Client: The target is a phage head closure protein from Bacillota, or possibly one domain of it: MRAADTVYFVVKGEDTYNDDTGCYESKEAVKTAASALVTDTGMERMNLLYGGINQKAKTIRLNSQYAEKFDYIEIDGQEYQVDMVRKYRHKMTIEVSGL

The starting antibody Fv, numbered sequentially along each chain, is: VH: EVQLQQSGAELVKPGASVKLSCKASGYTSNDYLMYWVKQRPGQGPEWIGEIYPSDGDTKFNEKFKSKATLTVDKSSSTAYIQLSSLTSEDSAVYYCSSVFEDDETGDLKFYWGQGTTLTVSS VL: DVVMTQTPKFLLVSAGDRVTITCKASQSVYKGVAWYQQKPGQSPKLLIYYASTRHTGVPDRFTGSGYGTDFTFTISAVQAEDLAVYFCQQVNDDPFTFGGGTKLEIK

Modelled complex:
């Protein structure tokens, strides 16, 4: 049985122009940690989502809903795009694939 | 196999109330959600609200909060919608639709009743 | 709540024509869109799930695509039996809201 995993909900930083300096300044990405169960996506679910095998696919389950906006998810230093989010009662399931 | 059986067509006068039923069968647990939707001819469904049969918790479309009341009778596995202060705008087909999460795939499964036609006529 | 804006509201076409229906979500629903066919007097029938996956037994002429906010449903060569109301549903964020529907008629 896997221990509880940590995932990061990431909001991208934006470049903004600073009139005082005449330069663009990068806003740092904001990462928010959450405890989740992360598993490799099952074969049947992969077929439903992707029409075949996707070896970089992960399924993330939270016992509560993450309420803030985010752009992508980071797990163990790797970036994942979000393919599906399901919010149902007080639970949240996120289907992701590697970038 | 999940099945939803709805009550028969209703013809009512403006100003009255009506209670429509939706009997669920084939579920192995009470961890599912019951939706109610309103549908006029040629249009898509309009979400009215939802109820969890397990605890009776409800959530409503703000448009219908004063129009509709949702209840459940756990012993008969029957959900109810009561529509009050009826007008001709309430004439429509009303569907129940259950939402169930498949434990194996994690997919949401939607099952539909056959619909109940409500006609509000002076 | 996520608002699903479906266009067009009405289509009158000939058999063999290509039909395209769109749904736009008020916020990203990722791949979480289903498409239904509802023939007169019947309950809705699931055609497409997860934006592009055909439900079992659905003919190849029905296809779907999209991600995020813009979703497309296509009938490649319309047949007479395709007379129905078609609508989308987002299945991402409860309440799982619906598009307004497209009435398809065939001459």
């Amino acid at each position: 049985m896997r221990a509880a995993d940590t995932v990061y909900f990431v909001v991208k930083g934006e470049d903004t122009y600073n009139d005082d300096t005449g330069c663009y300044e990068s806003k740092e990405a904001v990462k928010t940690a959450a405890s989740a169960l992360v598993t490799d996506t099952g074969m049947e679910r992969m077929n439903l989502l992707y029409g075949g095998i996707n070896q970089k696919a992960k399924t993330i389950r939270l016992n509560s809903q993450y309420a803030e906006k985010f752009d992508y998810i980071e797990i163990d230093g790797q970036e994942y795009q979000v393919d599906m989010v399901r919010k149902y009662r007080h639970k949240m399931t996120i289907e992701v694939s590697g970038l | 196999e999940v099945q939803l059986q709805q009550s028969g067509a209703e013809l009512v006068k403006p100003g009255a109330s009506v209670k429509l039923s939706c009997k669920a069968s084939g579920y192995t647990s009470n961890d599912y959600l019951m939706y109610w939707v309103k549908q006029r001819p040629g249009q898509g469904p309009e979400w009215i609200g939802e109820i969890y049969p397990s605890d009776g918790d409800t959530k409503f479309n703000e448009k219908f909060k004063s129009k509709a009341t949702l209840t459940v009778d756990k012993s008969s596995s029957t959900a109810y919608i009561q529509l009050s202060s009826l007008t001709s705008e309430d004439s429509a087909v009303y569907y129940c639709s259950s939402v169930f999460e498949d434990d194996e795939t994690g997919d949401l499964k939607f099952y539909w009743g056959q619909g109940t036609t409500l006609t509000v006529s002076s | 709540d996520v608002v699903m804006t479906q266009t067009p509201k009405f289509l009158l076409v000939s058999a063999g024509d290509r039909v395209t229906i769109t749904c736009k979500a008020s916020q990203s629903v990722y791949k979480g869109v289903a498409w239904y066919q509802q023939k007169p007097g019947q309950s809705p029938k699931l055609l497409i799930y997860y934006a592009s996956t055909r439900h079992t037994g659905v003919p190849d002429r029905f296809t779907g695509s999209g991600y995020g906010t813009d979703f497309t449903f296509t009938i490649s060569a319309v047949q007479a039996e395709d007379l129905a109301v078609y609508f989308c549903q987002q299945v991402n964020d409860d309440p799982f809201t619906f598009g307004g529907g497209t009435k398809l008629e065939i001459k």

Consultant: Every structure here, and every gain, loss or neutral effect, is a computational estimate rather than a measurement.

Client: What does VH D55Y + VH G106Q do?

Consultant: The modelled interaction gets much weaker, with no reliable pose. In the parent sequence, VH Asp55 forms a salt bridge with target Arg89, and the VH Gly106 backbone hydrogen-bonds to target Arg86. Tyrosine removes the charge and glutamine may crowd the loop, but their effects can't be separated.

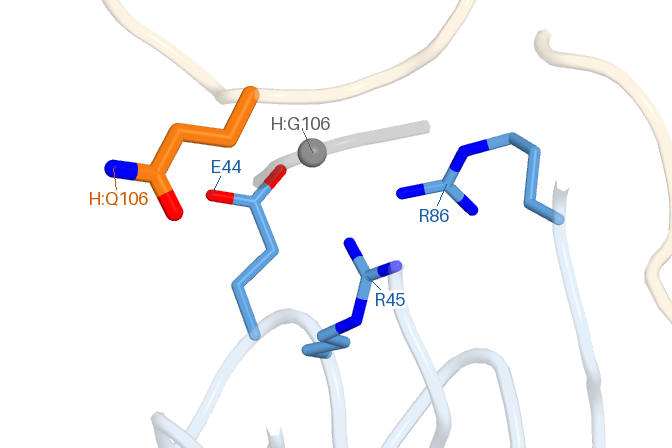
VH G106Q is overlaid on the parent's pose near target Glu44, Arg45 and Arg86, with the old side chain gray, the new orange and target residues blue. Only one of the repeated predictions is pictured each time, with dashes for its possible hydrogen bonds; the discussion ignores those that don't recur across predictions.

Client: And VL Y30P + VL N92D?

Consultant: Much weaker in the model, which can't place this mutant confidently. VL Tyr30 normally rests against target Val82, Asp83 and Val85, while VL Asn92 hydrogen-bonds to the backbone of target Val85 and Lys87. Proline lacks the broad ring, and aspartate lacks the side-chain hydrogen-bond donor, so both may loosen the hold on this strand.

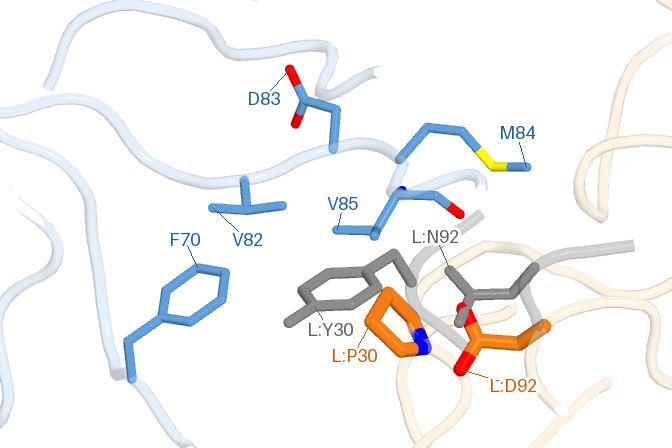
VL Y30P + VL N92D is overlaid on the parent's pose beside target Val82, Asp83 and Val85.

Client: What about VL Y30M + VL D94T?

Consultant: The predicted interaction weakens sharply, and no dependable pose emerges. VL Asp94 only grazes target Lys87, though its charge could still help. Flexible methionine may also cover the target's valines less well than tyrosine.

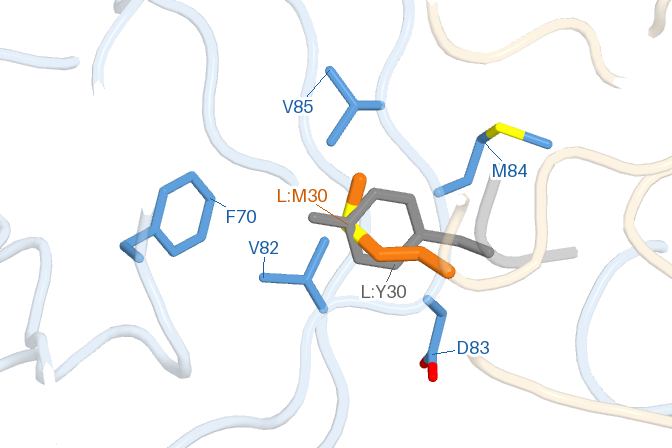
VL Y30M is shown with target Val82, Asp83 and Val85.

Client: How does VL Y30R + VL F96L fare?

Consultant: It gives a far weaker modelled interaction and an uncertain placement. Arginine brings charge to a partly hydrophobic patch, and leucine replaces the VL Phe96 ring that lies against target Tyr88. Either could be costly.

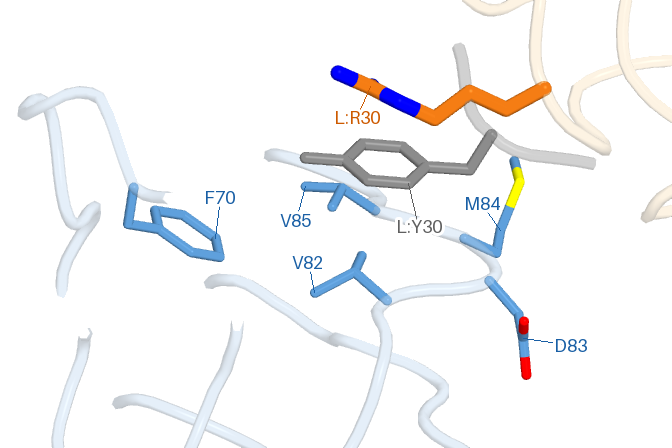
VL Y30R is shown near target Val82, Asp83 and Val85.

Client: What happens with VH Y52R + VL Y30W?

Consultant: Predicted binding gets much weaker, without a settled pose. VH Tyr52 sits against target Tyr88 and Arg89, so arginine there probably faces a like charge. Tryptophan keeps VL position 30 aromatic, but its partner change hides whether it fits.

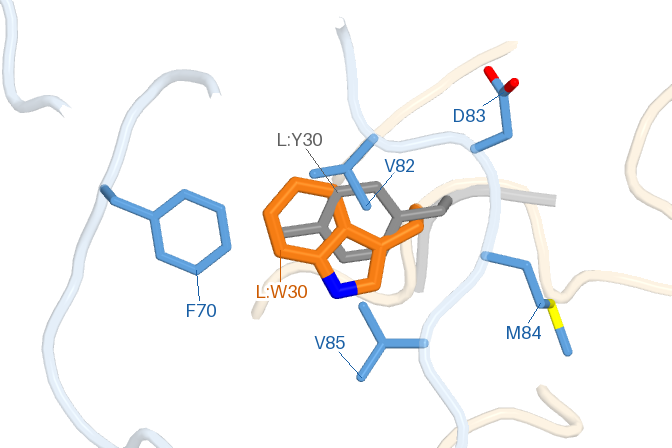
VL Y30W is shown beside target Val82, Asp83 and Val85.

Client: And VH Y52L + VL D93K?

Consultant: The modelled interaction is far weaker, and the pose is unresolved. Leucine can't offer target Arg89 an aromatic face. VL Asp93 lies at the fringe of target Lys87, where reversing its charge may cause repulsion.

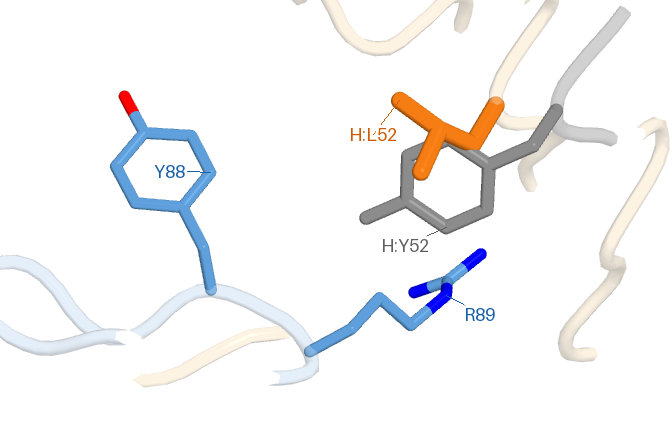
VH Y52L is shown with target Tyr88 and Arg89.

Client: What does VH G106T + VL N92T give?

Consultant: A stronger modelled interaction, so this becomes the parent sequence. VH Thr106 loses glycine's bond to target Arg86 and only brushes the surface, while VH Thr105 leaves target Glu44. VL Thr92 gives up the hydrogen bond to target Val85 but still nestles against it and keeps the backbone pairing with target Lys87.

Elsewhere, VL Asp94 gains a backbone bond to target Lys87, and VH Asp31 a salt bridge with target Lys91. These may outweigh the losses, though neither change can be credited alone.

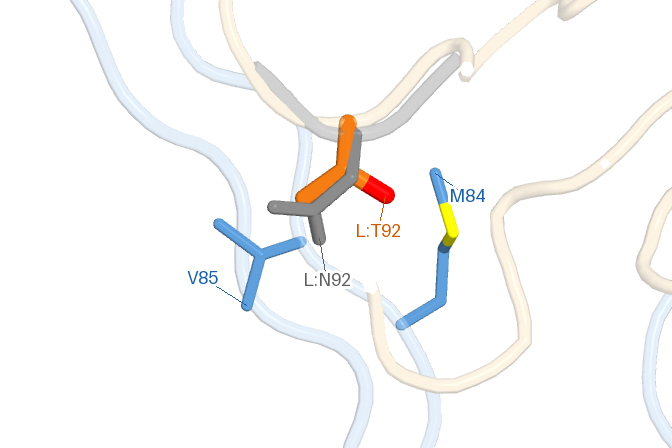
VL N92T is shown beside target Met84 and Val85.

Client: From there, what about VH D55T + VL Y30N?

Consultant: The computed interaction becomes much weaker, with no trustworthy pose. Threonine can't form the salt bridge to target Arg89, and small, polar asparagine seems a poor cover for target Val82 and Val85.

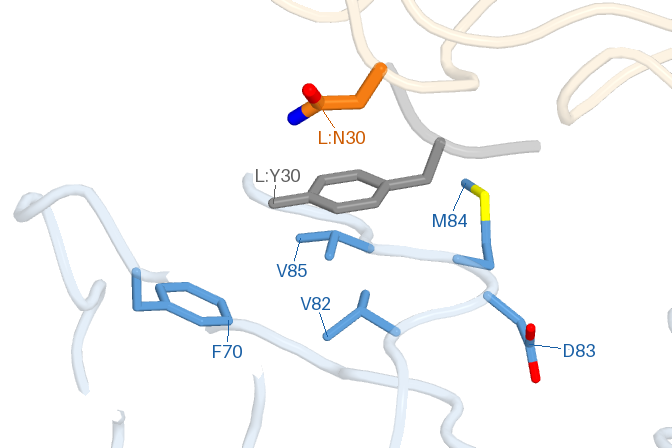
VL Y30N is overlaid on the parent's pose near target Val82 and Val85.

Client: And VH E101I + VH L108H?

Consultant: The modelled interaction gets stronger, and both changes carry forward. VH Glu101 lies against target Tyr88 and hydrogen-bonds to target Thr93. Isoleucine drops that bond, keeps the ring contact and bonds to Tyr88 through its backbone. Where VH Leu108 hardly reaches target Arg86, histidine leans on it and hydrogen-bonds to it. VH Asp103 also meets target Arg61. A nonpolar neighbor for the ring and a polar one for arginine plausibly both help.

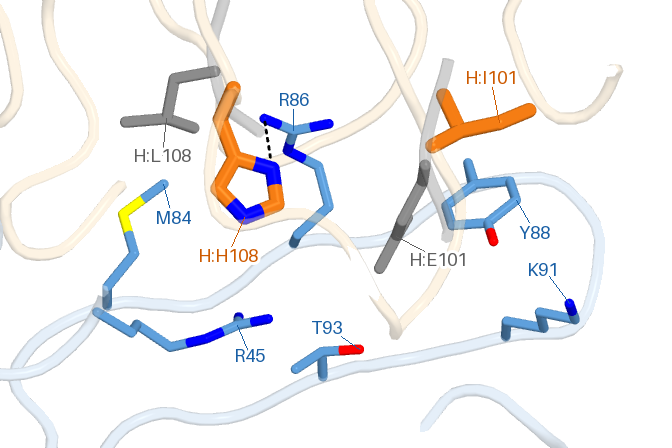
VH E101I + VH L108H is shown with target Arg86, Tyr88 and Thr93.

Client: How about VL Y30M + VL T53L?

Consultant: Here the predicted interaction weakens. VL Met30 still touches target Val82 and Val85 and adds Met84, so methionine is compatible with a pose in this background. However, VL Leu53 lacks the hydroxyl to keep threonine's hydrogen bond to the target Leu48 backbone, and VL Lys31 loses its backbone pairing with target Asp83. Those lost bonds may explain the drop.

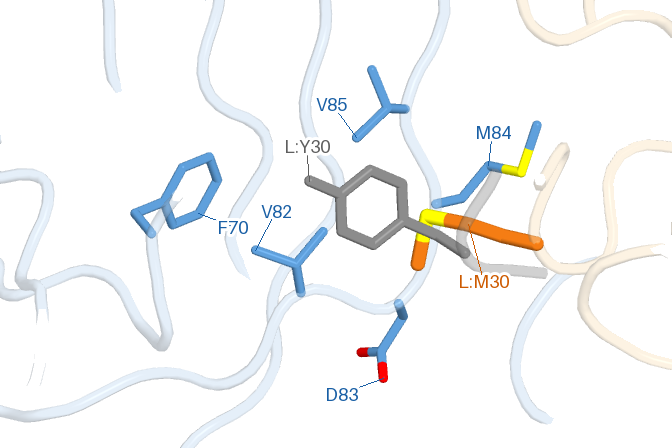
VL Y30M is shown with target Val82, Met84 and Val85.

Client: What comes of VH D55I + VH T106S?

Consultant: A much weaker modelled interaction, with no convincing placement. Isoleucine removes the charge facing target Arg89. In this parent, VH Thr106 hydrogen-bonds to target Glu44 and contacts Arg45; serine keeps the hydroxyl but offers less surface.

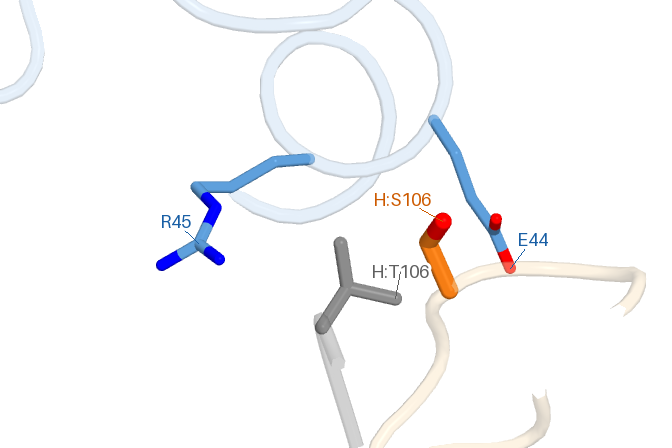
VH T106S is overlaid on the parent's pose beside target Glu44 and Arg45.

Client: And VH H108T + VL D93Y?

Consultant: The modelled interaction gets far weaker. VH Thr108 still touches target Arg86 but loses the hydrogen bond. VL Tyr93 stays against target Lys87 without the salt bridge that aspartate makes in this parent. The pose moves, separating the VH Ile101 backbone from target Tyr88, VH Asp103 from target Arg61, and the VH Thr105 backbone from target Arg45. Mere contact seems a poor substitute for polar pairing.

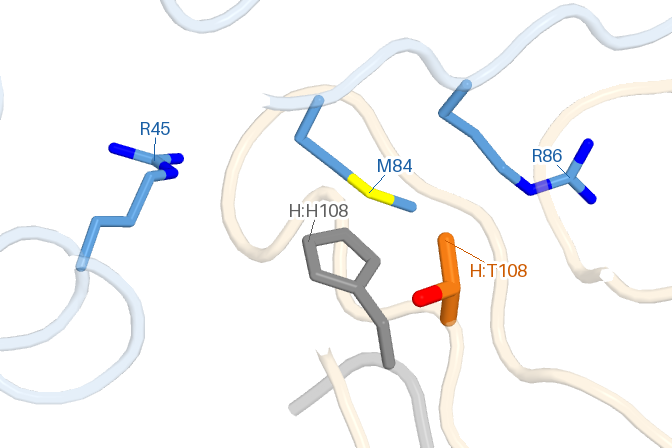
VH H108T is shown with target Arg45, Met84 and Arg86.

Client: What does VH K109I + VL V91S do?

Consultant: It makes the modelled interaction stronger and becomes the parent sequence. VH position 109 has no lasting target contact before or after. VL Ser91 loses valine's backbone bond to target Arg86 and just skims target Val85, so local contacts don't explain the gain.

The pose shifts, giving up the same VH Ile101, Asp103 and Thr105 contacts as the previous mutant. In return, VH Tyr52 and Ser54 hydrogen-bond to target Arg89, and VH Glu104 settles against target Arg45. The benefit may come from this repositioning.

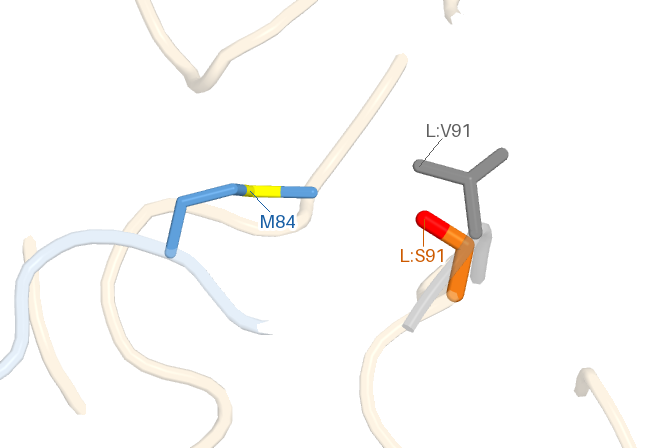
VL V91S is shown near target Met84.

Client: What about VH D107T + VL G32Q?

Consultant: Predicted binding is weaker. VH Asp107 forms salt bridges with target Arg45 and Arg86 and a backbone bond to target Tyr88; threonine instead touches target Leu48. VL Gln32 reaches further than glycine, contacting target Met84 and bonding to the Val85 backbone, and VH His108 regains target Arg86. But in the altered pose, VH Glu104 and VL Tyr50 release target Arg45, and VH Thr105 leaves target Glu44. The lost charge probably outweighs the additions.

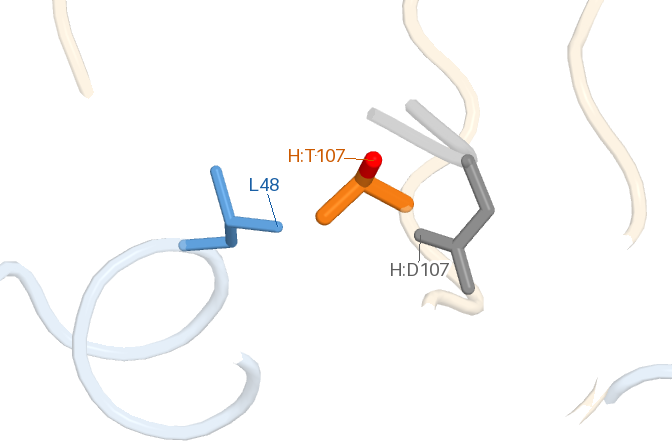
VH D107T is shown near target Leu48, with the parent overlaid on the new pose.

Client: And VH Y52N + VH D107R?

Consultant: The interaction is modelled as much weaker. VH Asn52 bonds to target Tyr88 instead of Arg89, and VH Arg107 trades the target's arginines for a salt bridge with target Glu44. The binder shifts, losing contacts from VH Ser54 to target Arg89, VH Thr105 to target Glu44 and VL Tyr50 to target Arg45. A positive charge likely sits poorly so near those arginines.

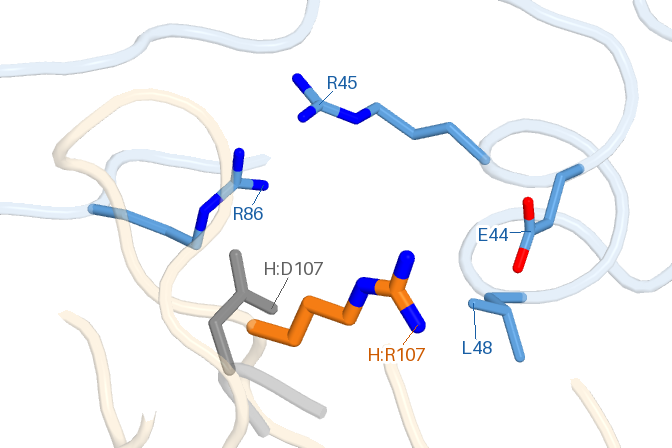
VH D107R is shown with target Glu44, Arg45 and Arg86.

Client: How does VH D57W + VH D107Q turn out?

Consultant: The modelled interaction gets weaker. VH Trp57 lies against target Arg89 and His90 and hydrogen-bonds to the latter, whereas aspartate scarcely reaches them. Yet VH Gln107 keeps only faint contact with target Arg86, and VL Tyr50 loses its bond to target Arg45. Losing the salt bridges may mask any benefit from tryptophan.

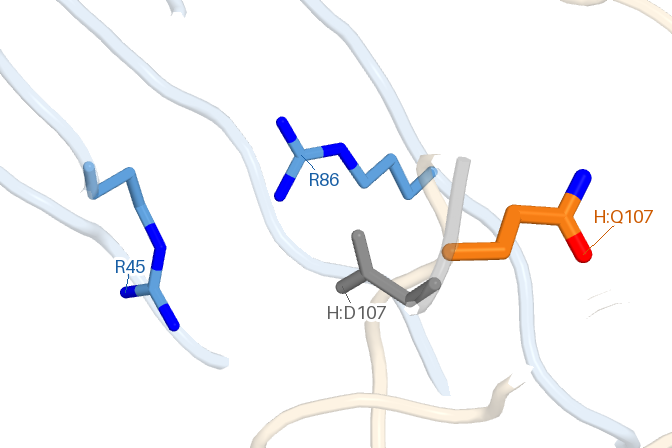
VH D107Q is shown with target Arg45 and Arg86.

Client: Which design comes out best overall?

Consultant: The one carrying VH E101I + VH G106T + VH L108H + VH K109I + VL V91S + VL N92T. Its modelled interaction is much stronger than the starting design's, and its interface is predicted with confidence: VH: EVQLQQSGAELVKPGASVKLSCKASGYTSNDYLMYWVKQRPGQGPEWIGEIYPSDGDTKFNEKFKSKATLTVDKSSSTAYIQLSSLTSEDSAVYYCSSVFIDDETTDHIFYWGQGTTLTVSS VL: DVVMTQTPKFLLVSAGDRVTITCKASQSVYKGVAWYQQKPGQSPKLLIYYASTRHTGVPDRFTGSGYGTDFTFTISAVQAEDLAVYFCQQSTDDPFTFGGGTKLEIK

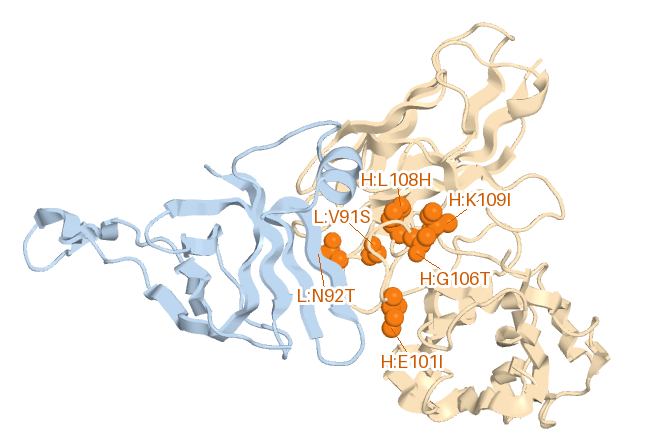
The final complex shows the target in pale blue, the binder in pale orange and the changed side chains as orange spheres.

Client: So what does this target want from a binder?

Consultant: The predictions favor acidic side chains facing its basic ones: VH Asp107 at target Arg45 and Arg86, VH Asp55 at target Arg89, and VL Asp93 at target Lys87. They favor tyrosines at VH 52 against target Arg89, VL 30 over target Val82 and Val85, and VL 50 against target Leu48, Leu49 and Met84. Target Tyr88 suits nonpolar neighbors such as VH Leu33 and Ile101, while exposed target backbone takes hydrogen bonds from VL Lys31, Thr53 and Tyr67.

They disfavor neutralizing or reversing those aspartates, replacing VH Tyr52 or VL Tyr30, and trading hydrogen bonds for bulk. Since every mutant pairs changes, each single-position preference remains an inference.